# Designing a minibinder for acetate--CoA ligase

Target, a chordate acetate--CoA ligase: MPILNHLVLFSVPQCVLRHHAVADCAVVGQEDALKGHVPFALCVLRDDVKKEEEKILEDIVEQVRNNIGPVAAFQKGVFVKQLPKTRSGKIPRSALSALVSGKPYKITPTIEDASVFKHIEEVLKKN

Starting binder: PNPDSPEGRRRIEAAYAILEVLYSMERRDEDYRTYGGPPLSPRRRAALARSIANAERLLERLKQ

Modelled complex:
């Protein structure tokens, strides 16, 4: 069964949002040379969180495994300061998928704060 | 009309609404091509791209 599908793209962020440290979450497909597309989460932490990001990520991965199951294979993500949104509040998933895949991406006029993309690029480069 | 006038703002908002619909169609086509489904034909994909370009141009003019 393909790991990256509608269930993963919508159920995983809903599960992640139940974590007390998470303020916002989006899951997109990251291109992978061996696997095609793998789920990749971009999470915003609440302002009052002080714990190490690695421990929070471990908690989130375990939470997804417990609530959705191990077949989701959700292992990858980053913490960002904010997610890009359109004027209607939607996540520009195509642009984010290209961004996390290291591919050229289009910032449409409907996106409210284009600088968010540059900040996410900086986070991804930090590895 | 002046983009800061009420009529100018209404026209700009309509252009944004059109673009959101067009981008949603483009995203659906991409999802179908990636995850399975009936993608747009090459002719219809080209027509969508032209509609997007036209709406983007209109928005630019309205904001001047």
């Amino acid at each position: 069964m393909p790991i990256l599908n509608h269930l993963v793209l919508f159920s995983v962020p809903q599960c992640v949002l139940r974590h007390h440290a998470v303020a916002d979450c989006a899951v997109v497909g990251q291109e992978d040379a061996l696997k095609g597309h793998v789920p990749f989460a971009l999470c915003v932490l609440r302002d009052d969180v002080k714990k190490e990001e690695e421990k929070i990520l471990e908690d989130i991965v375990e939470q997804v495994r417990n609530n959705i199951g191990p077949v989701a294979a959700f292992q990858k993500g980053v913490f960002v300061k904010q997610l890009p949104k359109t004027r209607s509040g939607k996540i520009p998933r195509s642009a984010l998928s290209a961004l996390v895949s290291g591919k050229p991406y289009k910032i449409t006029p409907t996106i409210e704060d284009a600088s968010v993309f540059k900040h996410i690029e900086e986070v991804l480069k930090k590895n | 009309p002046n983009p800061d006038s009420p009529e100018g703002r209404r026209r700009i908002e309509a252009a944004y609404a059109i673009l959101e619909v067009l981008y949603s169609m483009e995203r659906r086509d991409e999802d179908y091509r990636t995850y399975g489904g009936p993608p747009l034909s090459p002719r219809r994909r080209a027509a969508l791209a032209r509609s997007i370009a036209n709406a983007e141009r209109l928005l630019e003019r309205l904001k001047q």

All structures and binding effects described here are computed rather than measured.

## The first helix and the target's loops

Is E20->H/Y23->S/R27->Q an upgrade on the starting binder?

Result: No, a predicted downgrade. In the starting design, our first baseline, E20 hydrogen-bonds to target T86 and S88, Y23 lies against target T108, P109 and T110, and R27 only grazes target S94. The variant has no reliable placement on the target. Losing both the carboxylate and the aromatic ring may be responsible.

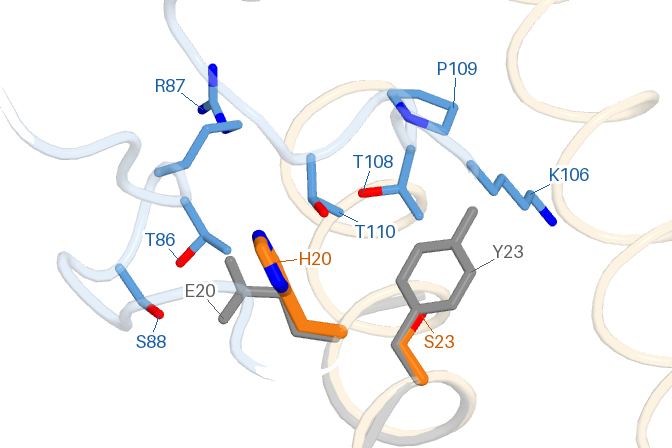
E20->H/Y23->S overlaid on the earlier pose near target T86, S88 and P109, with old side chains gray, new ones orange and target residues blue. These views use one predicted model apiece and draw its polar contacts as dashes; the description keeps to bonds found in a majority of the models.

Should I worry that Y16->F/Y23->I/L59->E might wreck binding?

Result: Yes, binding is predicted to worsen. Binder Y16 normally rests on target R87 and T110, while Y23 and the second helix's L59 both meet target P109. The modelled pose becomes uncertain, perhaps because a smaller side chain and a new charge suit that proline poorly.

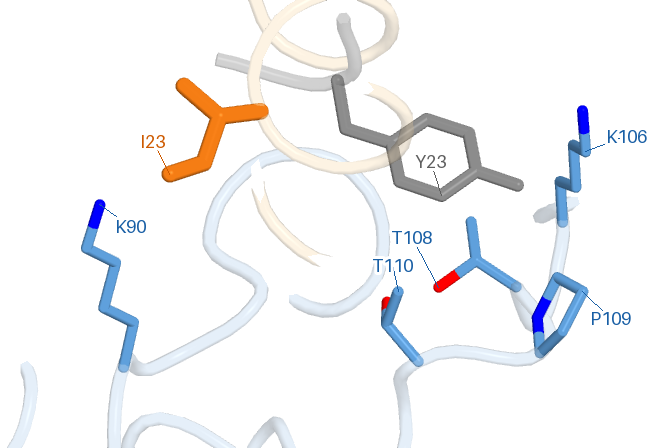
Y23->I overlaid on the earlier pose beside target T108, P109 and T110.

Is the E13->M/R27->W variant predicted to bind more strongly?

Result: Yes, it appears to, and it becomes the baseline. Methionine gives up E13's salt bridge to target R87, but W27 settles against target T86 and P92. The broad indole ring plausibly outweighs that loss, although the two mutations are not tested separately.

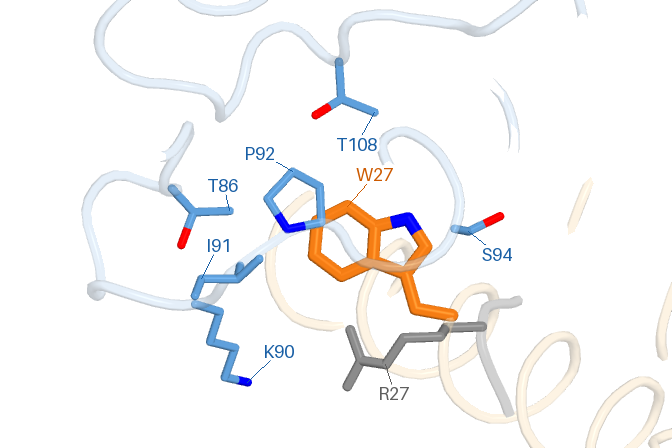
R27->W near target T86, P92 and S94.

## Around target R93 and S94

Is the W27->E variant predicted to be the better binder?

Result: Yes, predicted far better, and it is carried forward. E27 trades tryptophan's packing for a salt bridge with target R93 and hydrogen bonds to the backbone of R93 and S94. Both residues are helical, and backbone NH groups exposed at the start of a helix would suit a carboxylate well. The gain comes despite binder Y35 losing a hydrogen bond to the backbone of target G29.

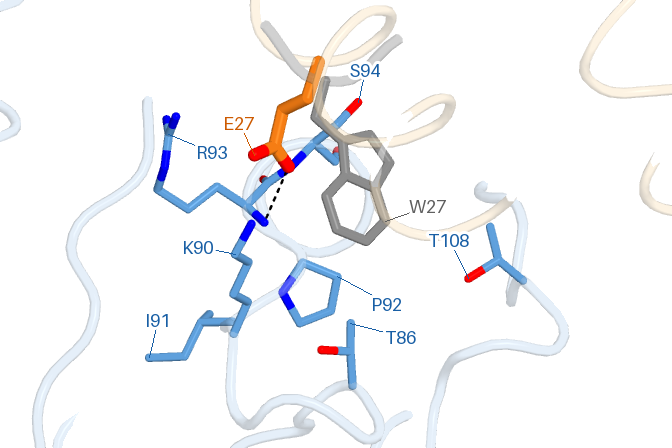
W27->E beside target P92, R93 and S94.

Is E27->F/E30->L an upgrade?

Result: No, a large predicted downgrade. Nonpolar side chains cannot reproduce E27's salt bridge and backbone bonds, or E30's hydrogen bond to target S94. No dependable pose emerges, which suggests that this patch needs polar partners.

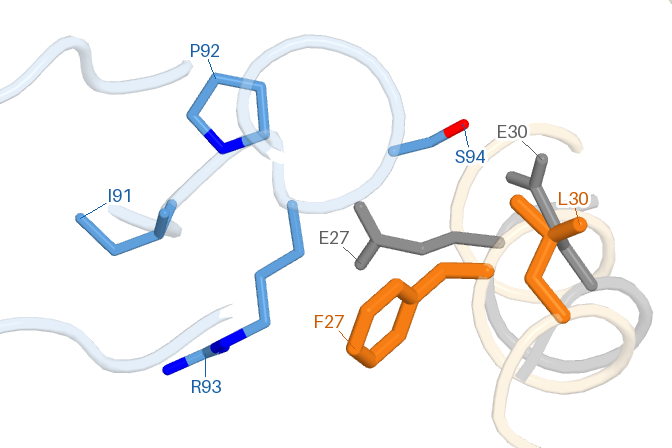
E27->F/E30->L near target R93 and S94.

I'm worried M13->E/A17->P/I18->R might wreck binding. Should I be?

Result: No, it is predicted to enhance binding, and all three mutations join the baseline. E13 regains its salt bridge to target R87, and binder E20 adds hydrogen bonds to the backbone of target R87 and S88, along with packing on T110. Positions 17 and 18 make no lasting target contact before or after. The restored bridge is the most direct explanation, but P17 and R18 could contribute by altering the helix.

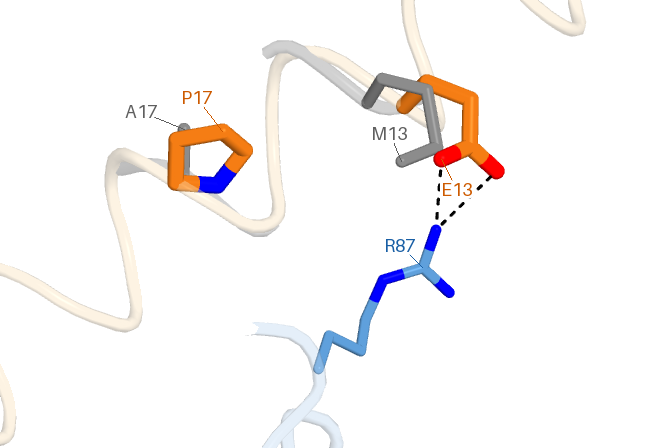
M13->E/A17->P with target R87.

Is the E27->I/E56->D variant expected to bind more strongly?

Result: No, it appears to bind much more weakly. Isoleucine cannot form E27's polar bonds with target R93 and S94, and aspartate shortens the side chain that pairs with target K106. The pose is too uncertain to show whether that pairing survives. As in the previous replacement of E27, losing its carboxylate is a likely cause.

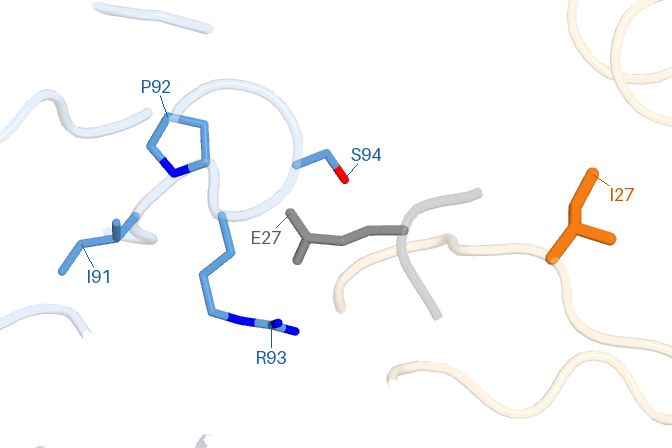
E27->I overlaid on the earlier pose beside target R93 and S94.

## The loops carrying target R87 and P109

Is the E20->Q/S24->G variant predicted to be the better binder?

Result: No, predicted far worse. E20 hydrogen-bonds to target T86 and S88 and to the backbone of R87 and S88, whereas Q20 retains only packing on target T110. Glutamine is similar in size, so the loop seems to want a charged group with two acceptor oxygens. Glycine also removes S24's hydrogen bond to target K90 and may loosen the helix.

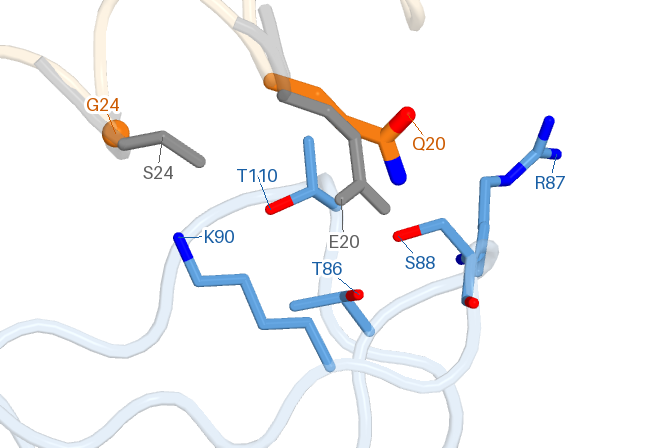
E20->Q/S24->G near target T86, R87, S88 and K90.

Is Y16->V an upgrade?

Result: No, a large predicted downgrade. Y16 spans target R87, P109 and T110, touching both loops. Valine reaches only R87, and binder E20 also loses its packing on target T86. This single mutation suggests that the site needs a side chain large enough to bridge the loops.

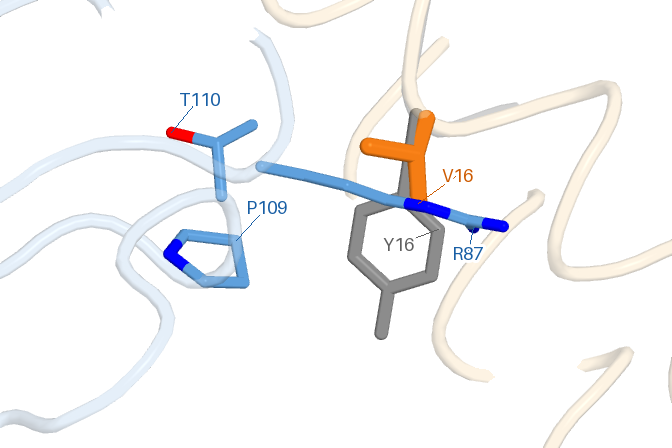
Y16->V beside target R87, P109 and T110.

Could Y23->H wreck binding?

Result: Yes, binding is predicted to worsen sharply. Tyrosine covers target T108, P109 and T110, but the smaller, more polar histidine keeps only T108. Binder S24 also loses its bond to target K90. New packing by binder L19 on target T110 and binder E56 on target P109 apparently cannot replace the larger ring.

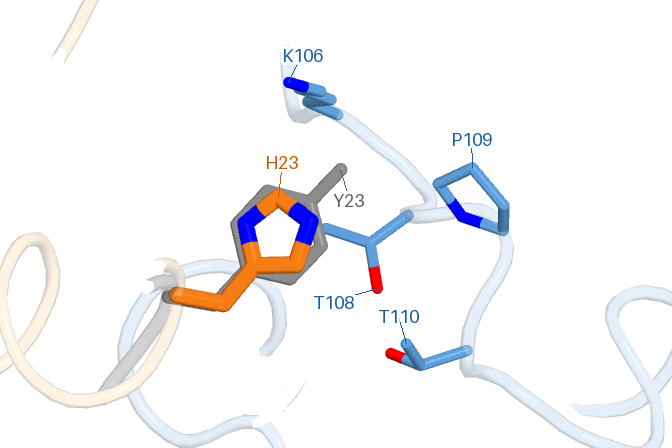
Y23->H beside target T108, P109 and T110.

Is the Y16->F/E30->L/D31->Q variant predicted to bind more strongly?

Result: No, it appears to bind far more weakly. F16 preserves tyrosine's packing on target R87, P109 and T110, so the visible losses lie elsewhere. L30 cannot hydrogen-bond to target S94, and Q31 gives up D31's salt bridge to target R93 and most of its contact with H6. Binder E27 loses its bridge to R93 too. Disrupting this acidic cluster is the likeliest cause, though F16 is never tested alone.

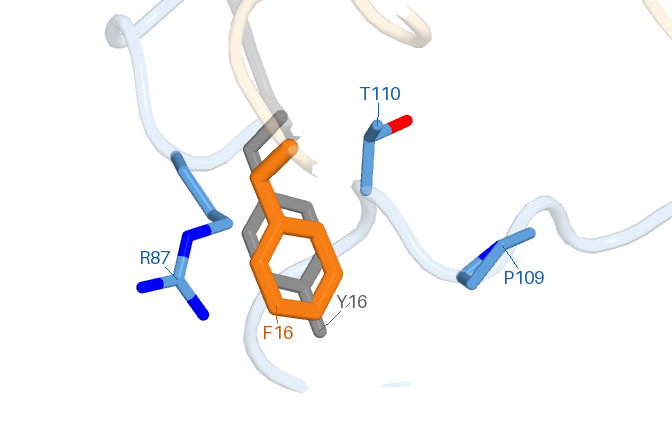
Y16->F beside target R87, P109 and T110.

Is the L19->Y/E20->Q/L59->I variant predicted to be the better binder?

Result: No, predicted far worse, with no trustworthy pose. Position 20 again loses the carboxylate that holds the target's T86 to S88 stretch. Tyrosine also adds bulk where L19 only brushed target P109 and T110, and isoleucine reshapes L59's contact with P109. Their separate effects cannot be read from this round.

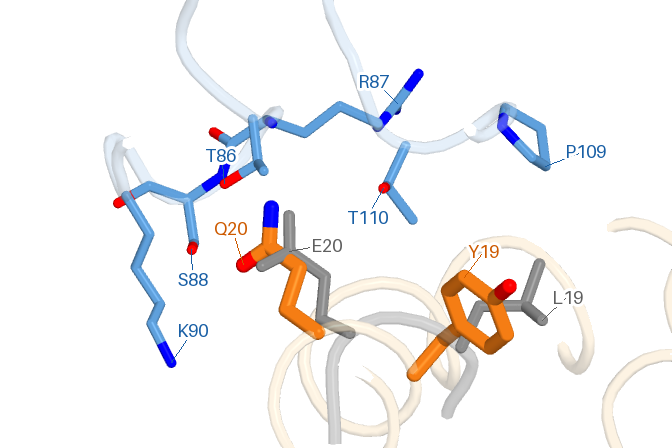
L19->Y/E20->Q overlaid on the earlier pose near target T86, S88, P109 and T110.

## The patch at target L4, L9 and H37

Is T34->A/Y35->N an upgrade?

Result: No, a predicted downgrade. T34 rests on H37 in a target strand, and Y35 lies against target L4, L9 and H37. A34 hardly reaches H37, while N35 keeps only L4, adding a hydrogen bond to its backbone. That bond probably cannot repay the lost cover over a largely nonpolar patch.

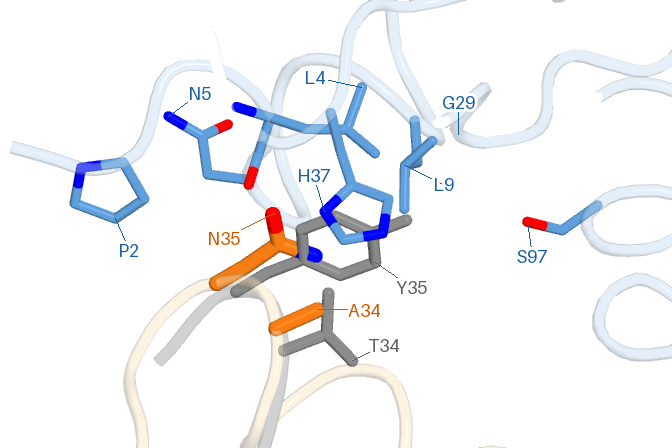
T34->A/Y35->N near target L4, L9 and H37.

## Target K106, K90 and their neighbors

Should I worry that Y16->L/E56->M might wreck binding?

Result: Yes, binding is predicted to worsen greatly. L16 only skims target R87, P109 and T110, and M56 exchanges the salt bridge with target K106 for packing on P109. Binder E20 and E30 also lose hydrogen bonds, to the target's R87 backbone and S94 respectively. Together with the valine result, this hints that position 16 needs a flat ring, although the lost charge pair may matter too.

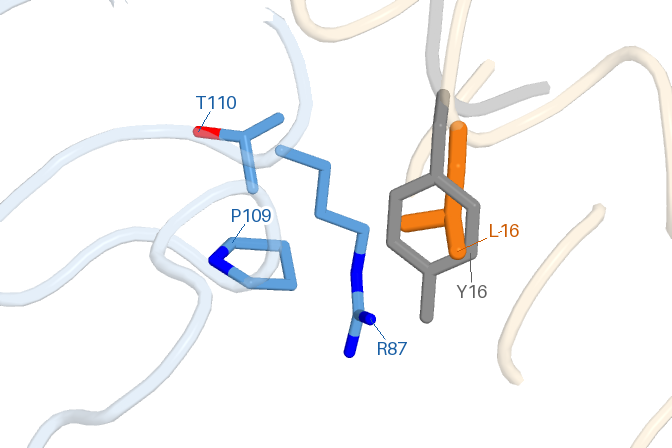
Y16->L beside target R87, P109 and T110.

Is the V21->I/S24->A variant predicted to bind more strongly?

Result: No, it appears comparable, and the baseline stands. Position 21 has no persistent target contact with either side chain. Alanine removes S24's hydrogen bond to target K90, and binder E20 stops packing on target T86. The K90 bond therefore looks dispensable, which points toward Q20 or glycine's flexibility as the trouble in E20->Q/S24->G.

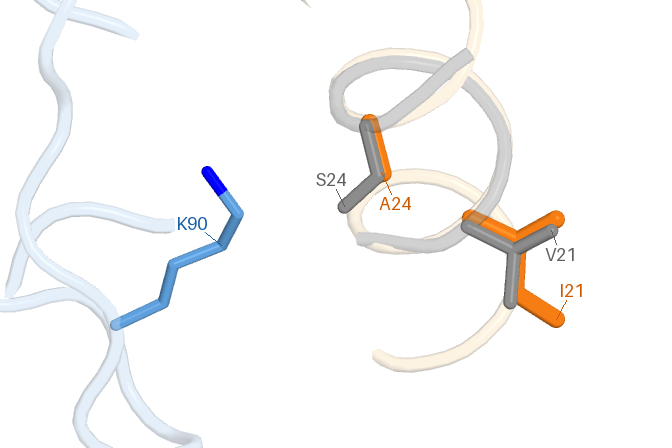
V21->I/S24->A with target K90.

Is the E20->D/L59->N variant predicted to be the better binder?

Result: No, predicted far worse. D20 still hydrogen-bonds to target T86 and S88 and gains a salt bridge with K90, but loses the backbone bonds to R87 and S88. N59 scarcely meets target P109. Binder Y16 gains backbone hydrogen bonds, yet E13 and E27 lose their bridges to target R87 and R93. The shorter acid may shift the whole helix, though the polar N59 could share the blame.

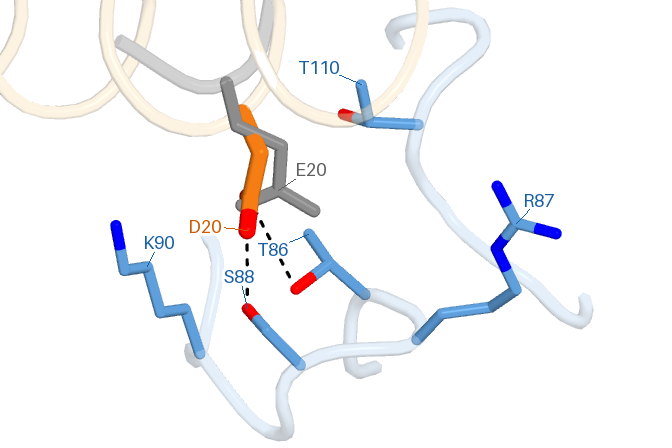
E20->D among target T86, R87, S88 and K90.

## What this target wants

The best design carries A17->P/I18->R/R27->E and is predicted to bind far better than the start, with a confidently modelled interface.

Its sequence: PNPDSPEGRRRIEAAYPRLEVLYSMEERDEDYRTYGGPPLSPRRRAALARSIANAERLLERLKQ

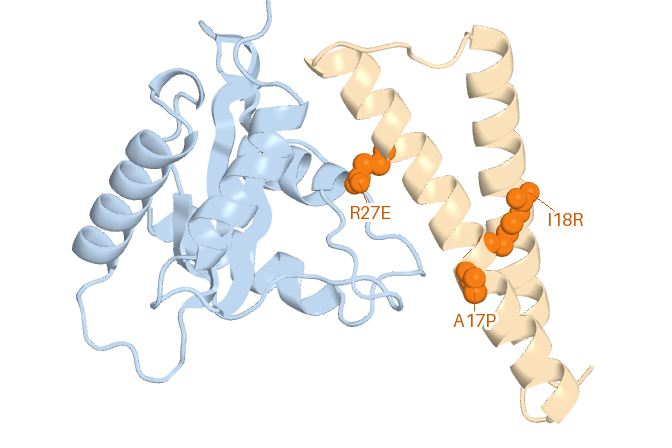
The final complex, with the target pale blue, the binder pale orange and side chains that differ from the start shown as orange spheres.

The predictions favor acidic side chains along the binder's first helix. Glutamate at 27 has the clearest support, pairing with target R93 and bonding to the backbone of R93 and S94, with binder E30 and D31 alongside. Glutamate at 20 holds the target's T86 to S88 stretch, seemingly through both charge and length. Binder E13 and E56 add salt bridges to target R87 and K106.

They also favor broad aromatic rings: Y16 across target R87, P109 and T110, Y23 along target T108 to T110, and Y35 over target L4, L9 and H37. Binder L59 and T34 supply neighboring packing, while positions 21 and 24 appear to tolerate modest changes.

The computed outcomes argue against shrinking those rings, neutralizing the acids or shortening E20, even when the replacement makes a new contact of its own.